The target was a TorD/DmsD family molecular chaperone from Campylobacter.

Target sequence: MKAEDLDFYLVCRFYIYKSFYLLFLEPINNSNMHSLNNEYIARSCSDSDDKFKMSRYGEFLAWLLNRAINDEFLSDLQSEYTKLFVGPHKLIAPPWQSVYASQDETLFTRSTLEVRAKYAKYGLKATKYLSEADDHLAFELNFMLYLAGLINENLDLRRSAIQDSIDFLDDDLLSWIESFIQRLVSYPSIYIGQTAIYLKDFLQNDRKFLNDILKT

Starting minibinder: MKKRKRYKLFLTPEEREIVEKYGAKPPSSSSPADRPALYSFSEEDLEDATEEELNSLFGSAALIREDDEEEE

Folding the sequences together gives this model.
Amino acid sequence: MKAEDLDFYLVCRFYIYKSFYLLFLEPINNSNMHSLNNEYIARSCSDSDDKFKMSRYGEFLAWLLNRAINDEFLSDLQSEYTKLFVGPHKLIAPPWQSVYASQDETLFTRSTLEVRAKYAKYGLKATKYLSEADDHLAFELNFMLYLAGLINENLDLRRSAIQDSIDFLDDDLLSWIESFIQRLVSYPSIYIGQTAIYLKDFLQNDRKFLNDILKT
Amino acid sequence: MKKRKRYKLFLTPEEREIVEKYGAKPPSSSSPADRPALYSFSEEDLEDATEEELNSLFGSAALIREDDEEEE
Repeated sequence: MKAEDLDFYLVCRFYIYKSFYLLFLEPINNSNMHSLNNEYIARSCSDSDDKFKMSRYGEFLAWLLNRAINDEFLSDLQSEYTKLFVGPHKLIAPPWQSVYASQDETLFTRSTLEVRAKYAKYGLKATKYLSEADDHLAFELNFMLYLAGLINENLDLRRSAIQDSIDFLDDDLLSWIESFIQRLVSYPSIYIGQTAIYLKDFLQNDRKFLNDILKT
Repeated sequence: MKKRKRYKLFLTPEEREIVEKYGAKPPSSSSPADRPALYSFSEEDLEDATEEELNSLFGSAALIREDDEEEE
């Protein structure tokens, strides 16, 4: 793969991670709709389809954002997010890795501490601005997004950041995403279930892509 | 003298415009416009930012890199 082609895919994966991060961080609103309606996100999905298979996701995202202009539909999306991920009732698919990682309550906190240590390797801490546990899906996606930015910017750290990205996919994100989706599909969702399915597909394709570039 | 937080975020071109409006400088190396770049800024840099601008930036940063060192 030529260096220009590699750099193109490395930029694309950054924007694809950004789109998933924004979708799982909070309910869709006017601010994040603006951020999601980014030409680089759309082009990354379509123009990197040969590696990441995200052209259908890009079409889905464009449809979602166009429909969300309607206030009643936007309100329905926000209600879905709140019911699935916020409460106040028991959550059908809690968006924390620790919920899926262990049967033992004392081991429940171990995955939280492990991801916190991985963040700390890069000097990253969960912001006090968001009151979520460190193993929340959005925080794990933000870690992948940070590493994607580093891989683009810093050639000296690129290979080690790629390896850490593969390890995080294997040990963390991919270790629980299937179980998370299995709980989500029991709920007839407008967008979150399909978004999670696209996310799993992307993570699997990114894992393969990252492994292939490390072998060269 | 008091400690202050500095945030280091990989920003899209639109996010850069927000922080540059309030005095953050682009990285010294040149890069393509669509390539994410690491920006450094402080809470003080954002004191005049609107709520919409802050929501846009913090929607980009659930995890933040904080520098503990302070300039006197």

Every structure and outcome here came from computation, so "helpful" and "harmful" describe predictions rather than measured affinities.

The first mutant changed P to E at position 13, and predicted affinity stayed about level. P13, in the binder's first helix, had rested against the target's Y40, whereas glutamate hardly reached it. That contact seemed dispensable, and the starting design remained the running best.

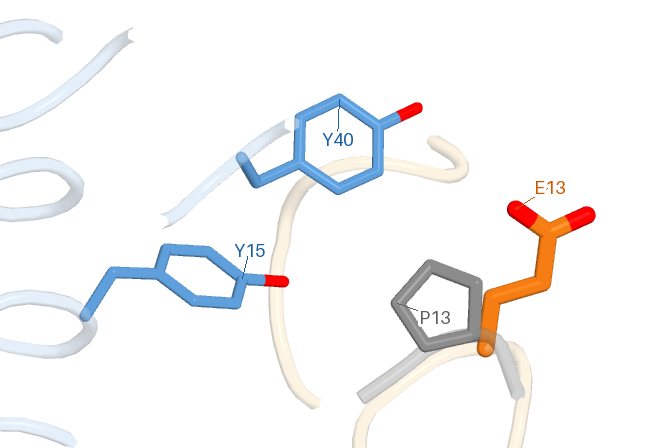
P to E at position 13 near the target's Y15 and Y40, with the old side chain in gray, the new one in orange and target residues in blue. Here and below, any dashes link polar atoms that lie close in one sampled model; only those that persist from model to model count as bonds in the text.

Next came F to A at position 10 with E to D at position 66. The predicted effect was negative. F10, on the binder's first strand, had lain against the target's F14, Y146, G149, L150 and E153, while E66, on the third strand, only grazed its G123 and K125. The mutant could not be placed confidently on the target. Removing a large ring from a mostly hydrophobic patch was the likelier cause, though the two mutations were not separated.

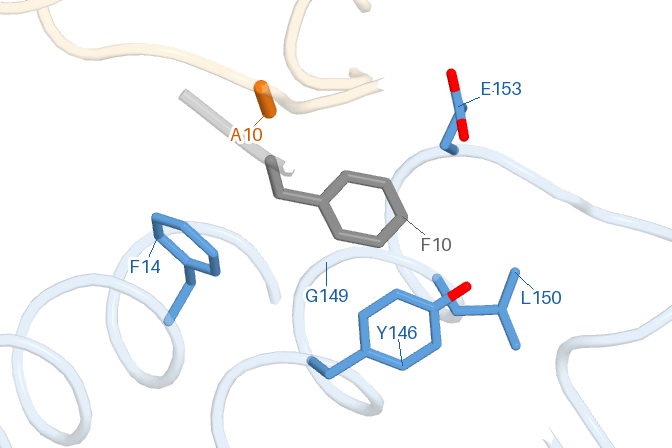
F to A at position 10, laid onto the earlier design's pose, with the target's F14, Y146, G149, L150 and E153.

F to Y at position 10 was predicted to be harmless. Tyrosine covered the same patch, and its hydroxyl offered a hydrogen bond to the target's E153. Meanwhile, the binder's L38 lost its backbone hydrogen bond to E153, so the exchange may have canceled out. Phenylalanine stayed.

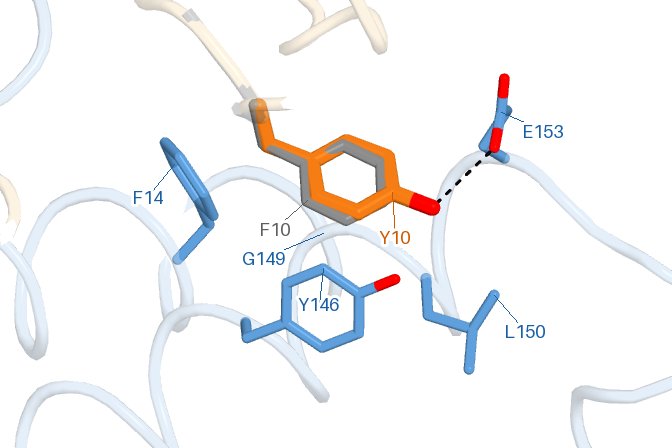
F to Y at position 10, with the target's F14, Y146, G149, L150 and E153.

With E to D at position 14, the predicted effect was neutral. Both acids, sitting in the binder's first helix, merely brushed the target's N38. Shortening the side chain kept its charge and apparently had little to disturb. The running best was unchanged.

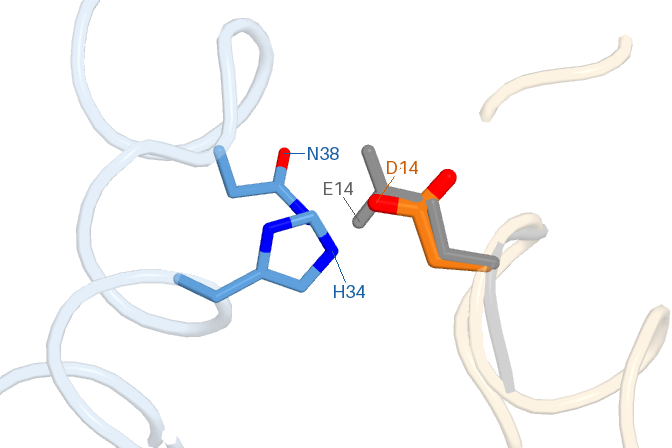
E to D at position 14, with the target's H34 and N38.

Changing A to Q at position 62 left predicted affinity much as it was. This binder loop residue made backbone hydrogen bonds to the target's Y21, T127 and N142. Glutamine preserved them, reached the target's L25, Y129 and L130, and added a side-chain hydrogen bond to T127. The backbone, common to both residues, was probably doing the important work, and alanine was retained.

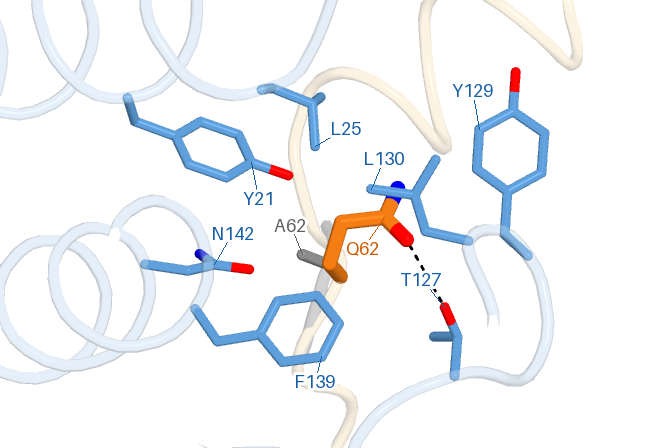
A to Q at position 62, with the target's Y21, L25, T127, Y129, L130, F139 and N142.

P to E at position 36, together with R to D at position 65, was predicted to be harmful. The binder's P36, in a loop, had packed against the target's F14, and its R65, on the third strand, had hydrogen-bonded to the target's Y146. No reliable binding arrangement emerged for the mutant. Acids might suit these aromatic neighbors poorly, but either mutation could have been responsible, and both were dropped.

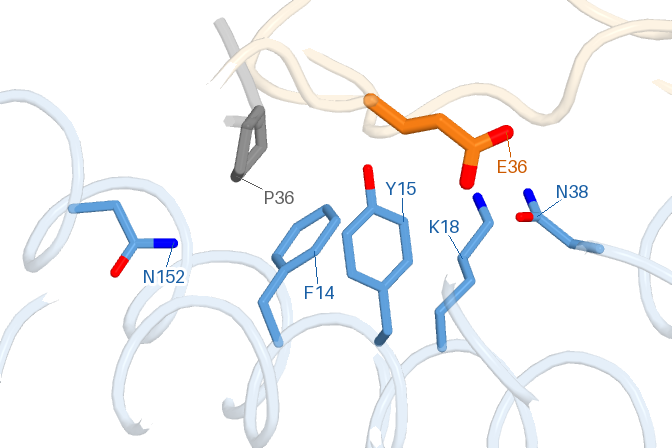
P to E at position 36, with the target's F14, Y15, K18, N38 and N152.

P to V at position 13 had no appreciable predicted effect. Valine, another compact nonpolar residue, took over proline's contact with the target's Y40. Since glutamate had also been tolerated, this position appeared undemanding. Proline remained.

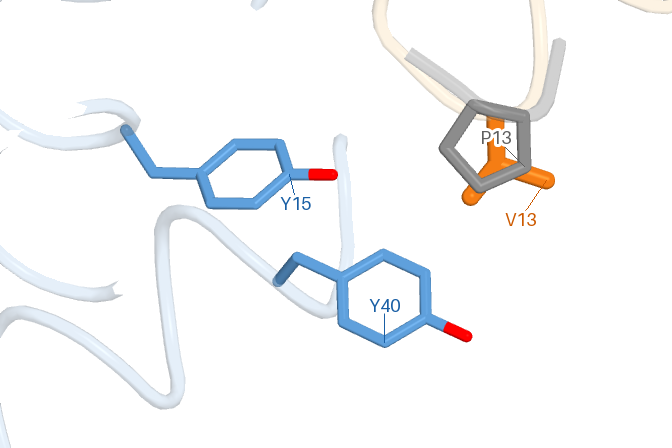
P to V at position 13, with the target's Y15 and Y40.

Predicted affinity also held steady for F to M at position 10. Methionine kept the packing against the target's F14, Y146, G149 and L150, though it no longer met E153. Together with the tyrosine mutant, this suggested that the patch needed hydrophobic bulk, aromatic or otherwise. The starting design was still the running best.

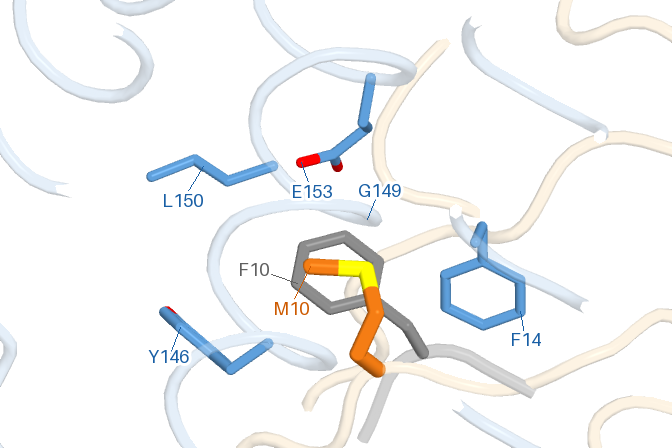
F to M at position 10, with the target's F14, Y146, G149, L150 and E153.

The next mutant combined F to A at position 58 with I to Y at position 64, and the pair was predicted to be harmless. In the binder's second helix, alanine gave up F58's packing on the target's Y129. In the following loop, tyrosine kept I64's backbone hydrogen bond to the target's K125 and its contact with T127, and also leaned on K125. A loss and a gain might have offset each other, or neither might have mattered. Neither was carried forward.

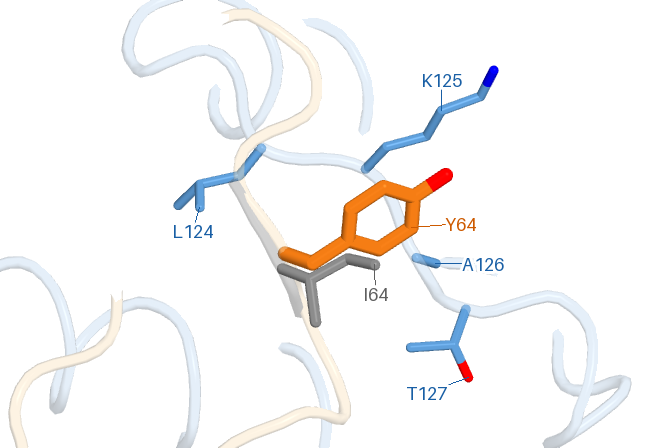
I to Y at position 64, with the target's L124, K125, A126 and T127.

For L to Y at position 38, predicted affinity fell. L38, on the binder's second strand, had engaged the target through a backbone hydrogen bond to E153, and the mutant's placement was too uncertain to interpret. That bond had been lost without penalty in an earlier mutant, so the larger ring may instead have crowded the interface or disturbed the binder's fold. Leucine was kept.

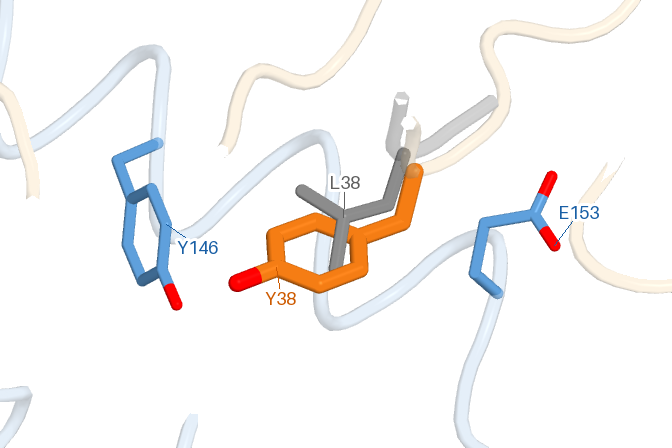
L to Y at position 38, with the target's Y146 and E153.

With I to A at position 64, predicted affinity rose sharply. Alanine kept the backbone hydrogen bond to the target's K125 but gave up the packing on T127. Elsewhere, the binder's Y7 came to rest on T127, and its E43 gained a salt bridge to the target's K128 and a hydrogen bond to Y129. A small side chain may have let the binder settle against this target loop in a way that isoleucine and tyrosine had not. This mutant became the running best.

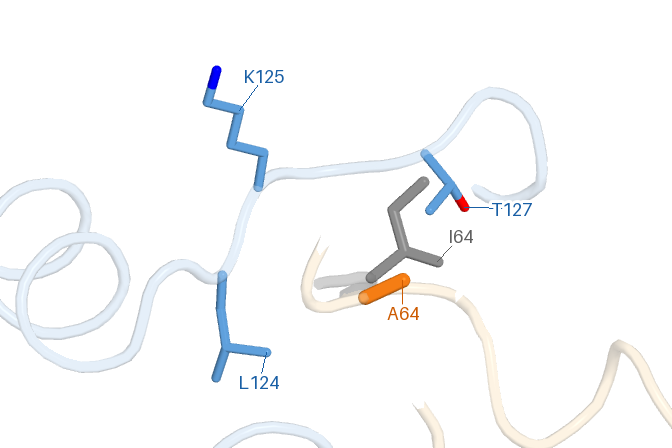
I to A at position 64, with the target's L124, K125 and T127.

On that background, S to K at position 60 had a strongly negative predicted effect. Serine, in the binder's second helix, had hydrogen-bonded to the target's K18. Lysine instead lay against the target's L22 and N32 and bonded to S35. A long, positively charged side chain was plausibly a poor fit so near another lysine, whatever new contacts it found. The mutation was discarded.

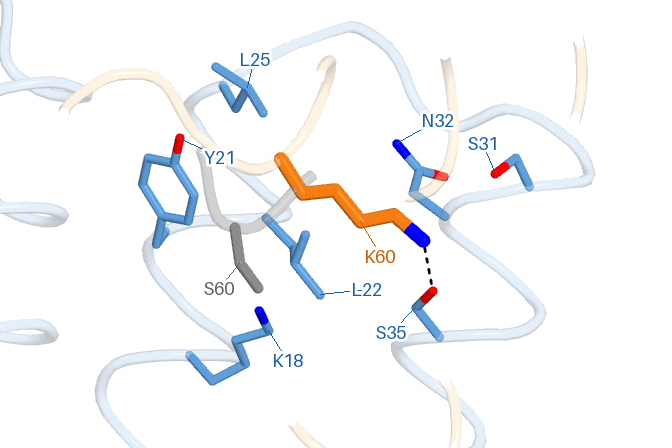
S to K at position 60, with the target's K18, Y21, L22, L25, S31, N32 and S35.

E to I at position 66 was predicted to be helpful. Glutamate had only skimmed the target's G123 and K125, and isoleucine was just as distant, skimming G123 and T127. The contacts did not explain the gain. Isoleucine's branched side chain generally favors strands, so it may have steadied the binder's third strand. It joined A64 in the running best.

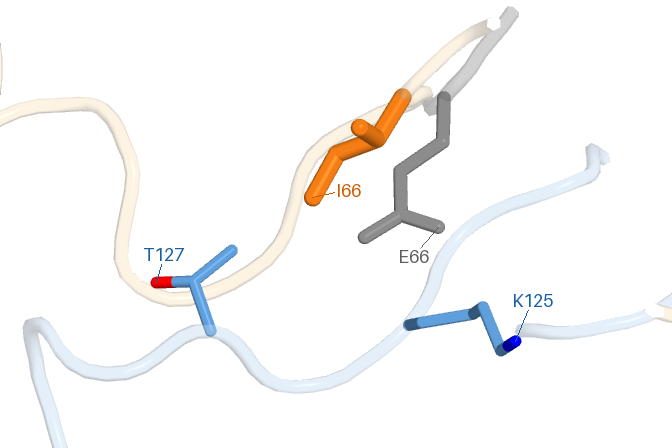
E to I at position 66, with the target's K125 and T127.

When N to I at position 55 was paired with E to L at position 69, predicted affinity fell steeply. Position 55, in the binder's second helix, scarcely met the target's S31 before or after, and position 69, on the third strand, made no lasting target contact. Farther away, the binder's R35 and P36 lost contacts with the target's N152. Both mutations replaced polar groups with greasy ones, but the contacts gave no clear cause for so large a drop. Neither was kept.

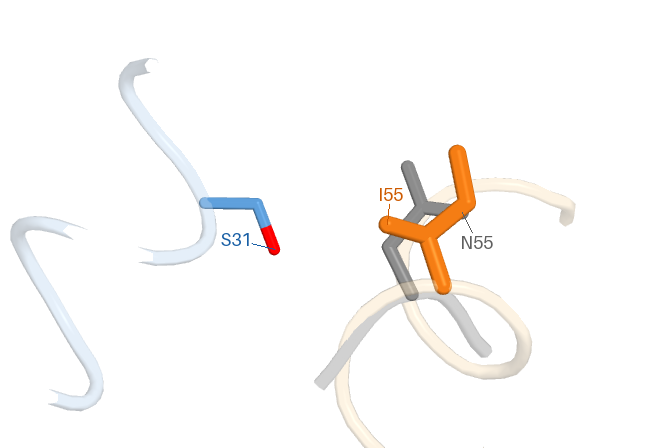
N to I at position 55, with the target's S31.

G to Y at position 59 was predicted to be harmful. The backbone hydrogen bond from the binder's second helix to the target's Y21 survived, while the ring added packing on the target's L22, L25, E26, S31 and N32 and a hydrogen bond to E26. Despite that extra contact, the bulk may have shifted the binder or strained a backbone shape better suited to glycine, which stayed.

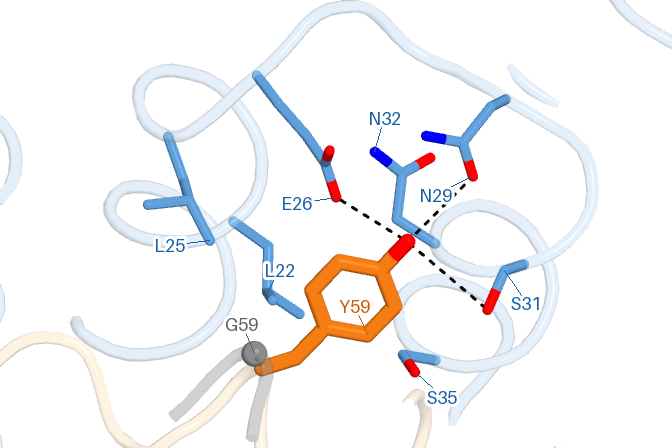
G to Y at position 59, with the target's L22, L25, E26, N29, S31, N32 and S35.

F to W at position 58 and A to S at position 61 together had a positive predicted effect. Tryptophan packed on the target's Y129, as phenylalanine had. In the binder's loop, A61's backbone hydrogen bond to the target's T127 gave way to a side-chain bond from serine to the target's N142. The binder's S60 now held the target's K18 through its backbone instead of its hydroxyl. The broader ring, the new polar bond or both could have helped, and both entered the running best.

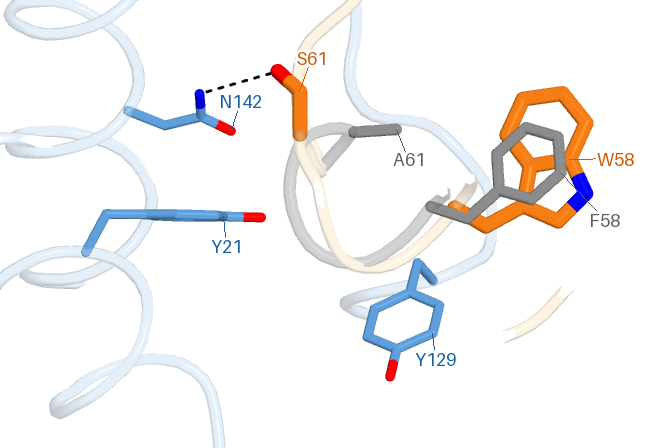
A to S at position 61 and F to W at position 58, with the target's Y21, Y129 and N142.

A to I at position 62 left predicted affinity essentially unchanged. Isoleucine kept the backbone hydrogen bonds to the target's Y21, T127 and N142 and spread its packing to residues including L25, Y129, L130 and A138. As with glutamine, there was room for a larger side chain but no evident reward for it, so alanine remained.

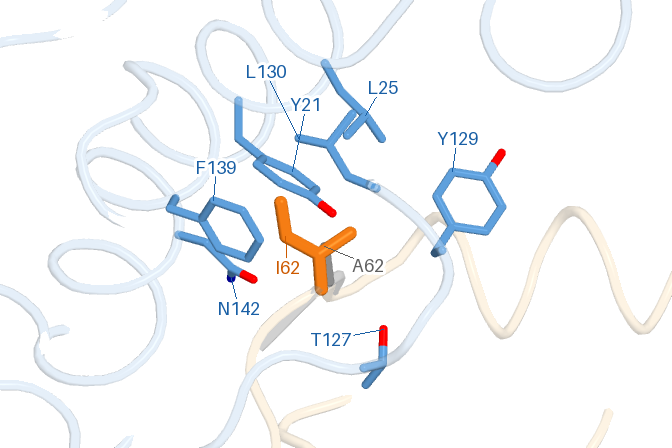
A to I at position 62, with the target's Y21, L25, T127, Y129, L130, F139 and N142.

The overall best design therefore carried four mutations: F to W at position 58, A to S at position 61, I to A at position 64 and E to I at position 66. Its interface was modeled with confidence, and its predicted affinity was far above that of the starting design.

Final minibinder: MKKRKRYKLFLTPEEREIVEKYGAKPPSSSSPADRPALYSFSEEDLEDATEEELNSLWGSSALARIDDEEEE

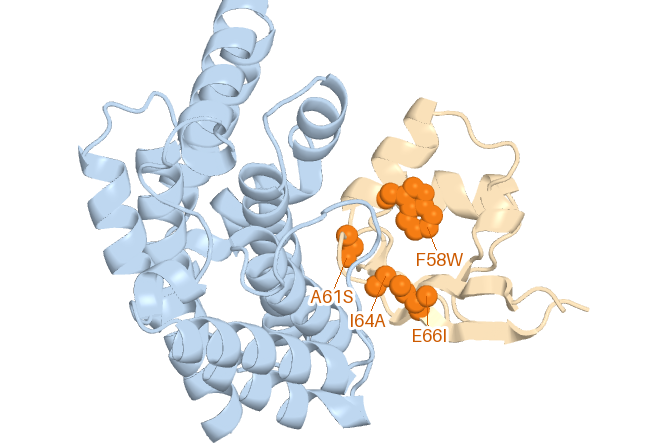
The whole final complex, with the target in pale blue, the binder in pale orange and the side chains that differ from the start as orange spheres.

What did this target want from a binder? The predictions favored a large, mostly hydrophobic side chain at binder position 10, whether F, Y or M, against the target's F14, Y146 and L150. They also favored the binder's stretch from 59 to 64, whose backbone bonded to the target's K18, Y21, K125, T127 and N142. Within it, the binder's L63 nestled among the target's Y119, F139 and F143, though it was never varied. Small side chains did best around it: glycine at 59, serine at 60 and, above all, alanine at 64, while 62 accepted larger residues without benefit. Tryptophan at 58 and serine at 61 were favored as a pair, and isoleucine was preferred to glutamate at 66.

The predictions argued against tyrosine at binder positions 38 or 59 and lysine at 60. They also disfavored three combinations: alanine at 10 with aspartate at 66, acids at 36 and 65, and hydrophobic residues at 55 and 69. Reaching more of the target was no guarantee of improvement, and the standout predicted gain came from making a side chain smaller.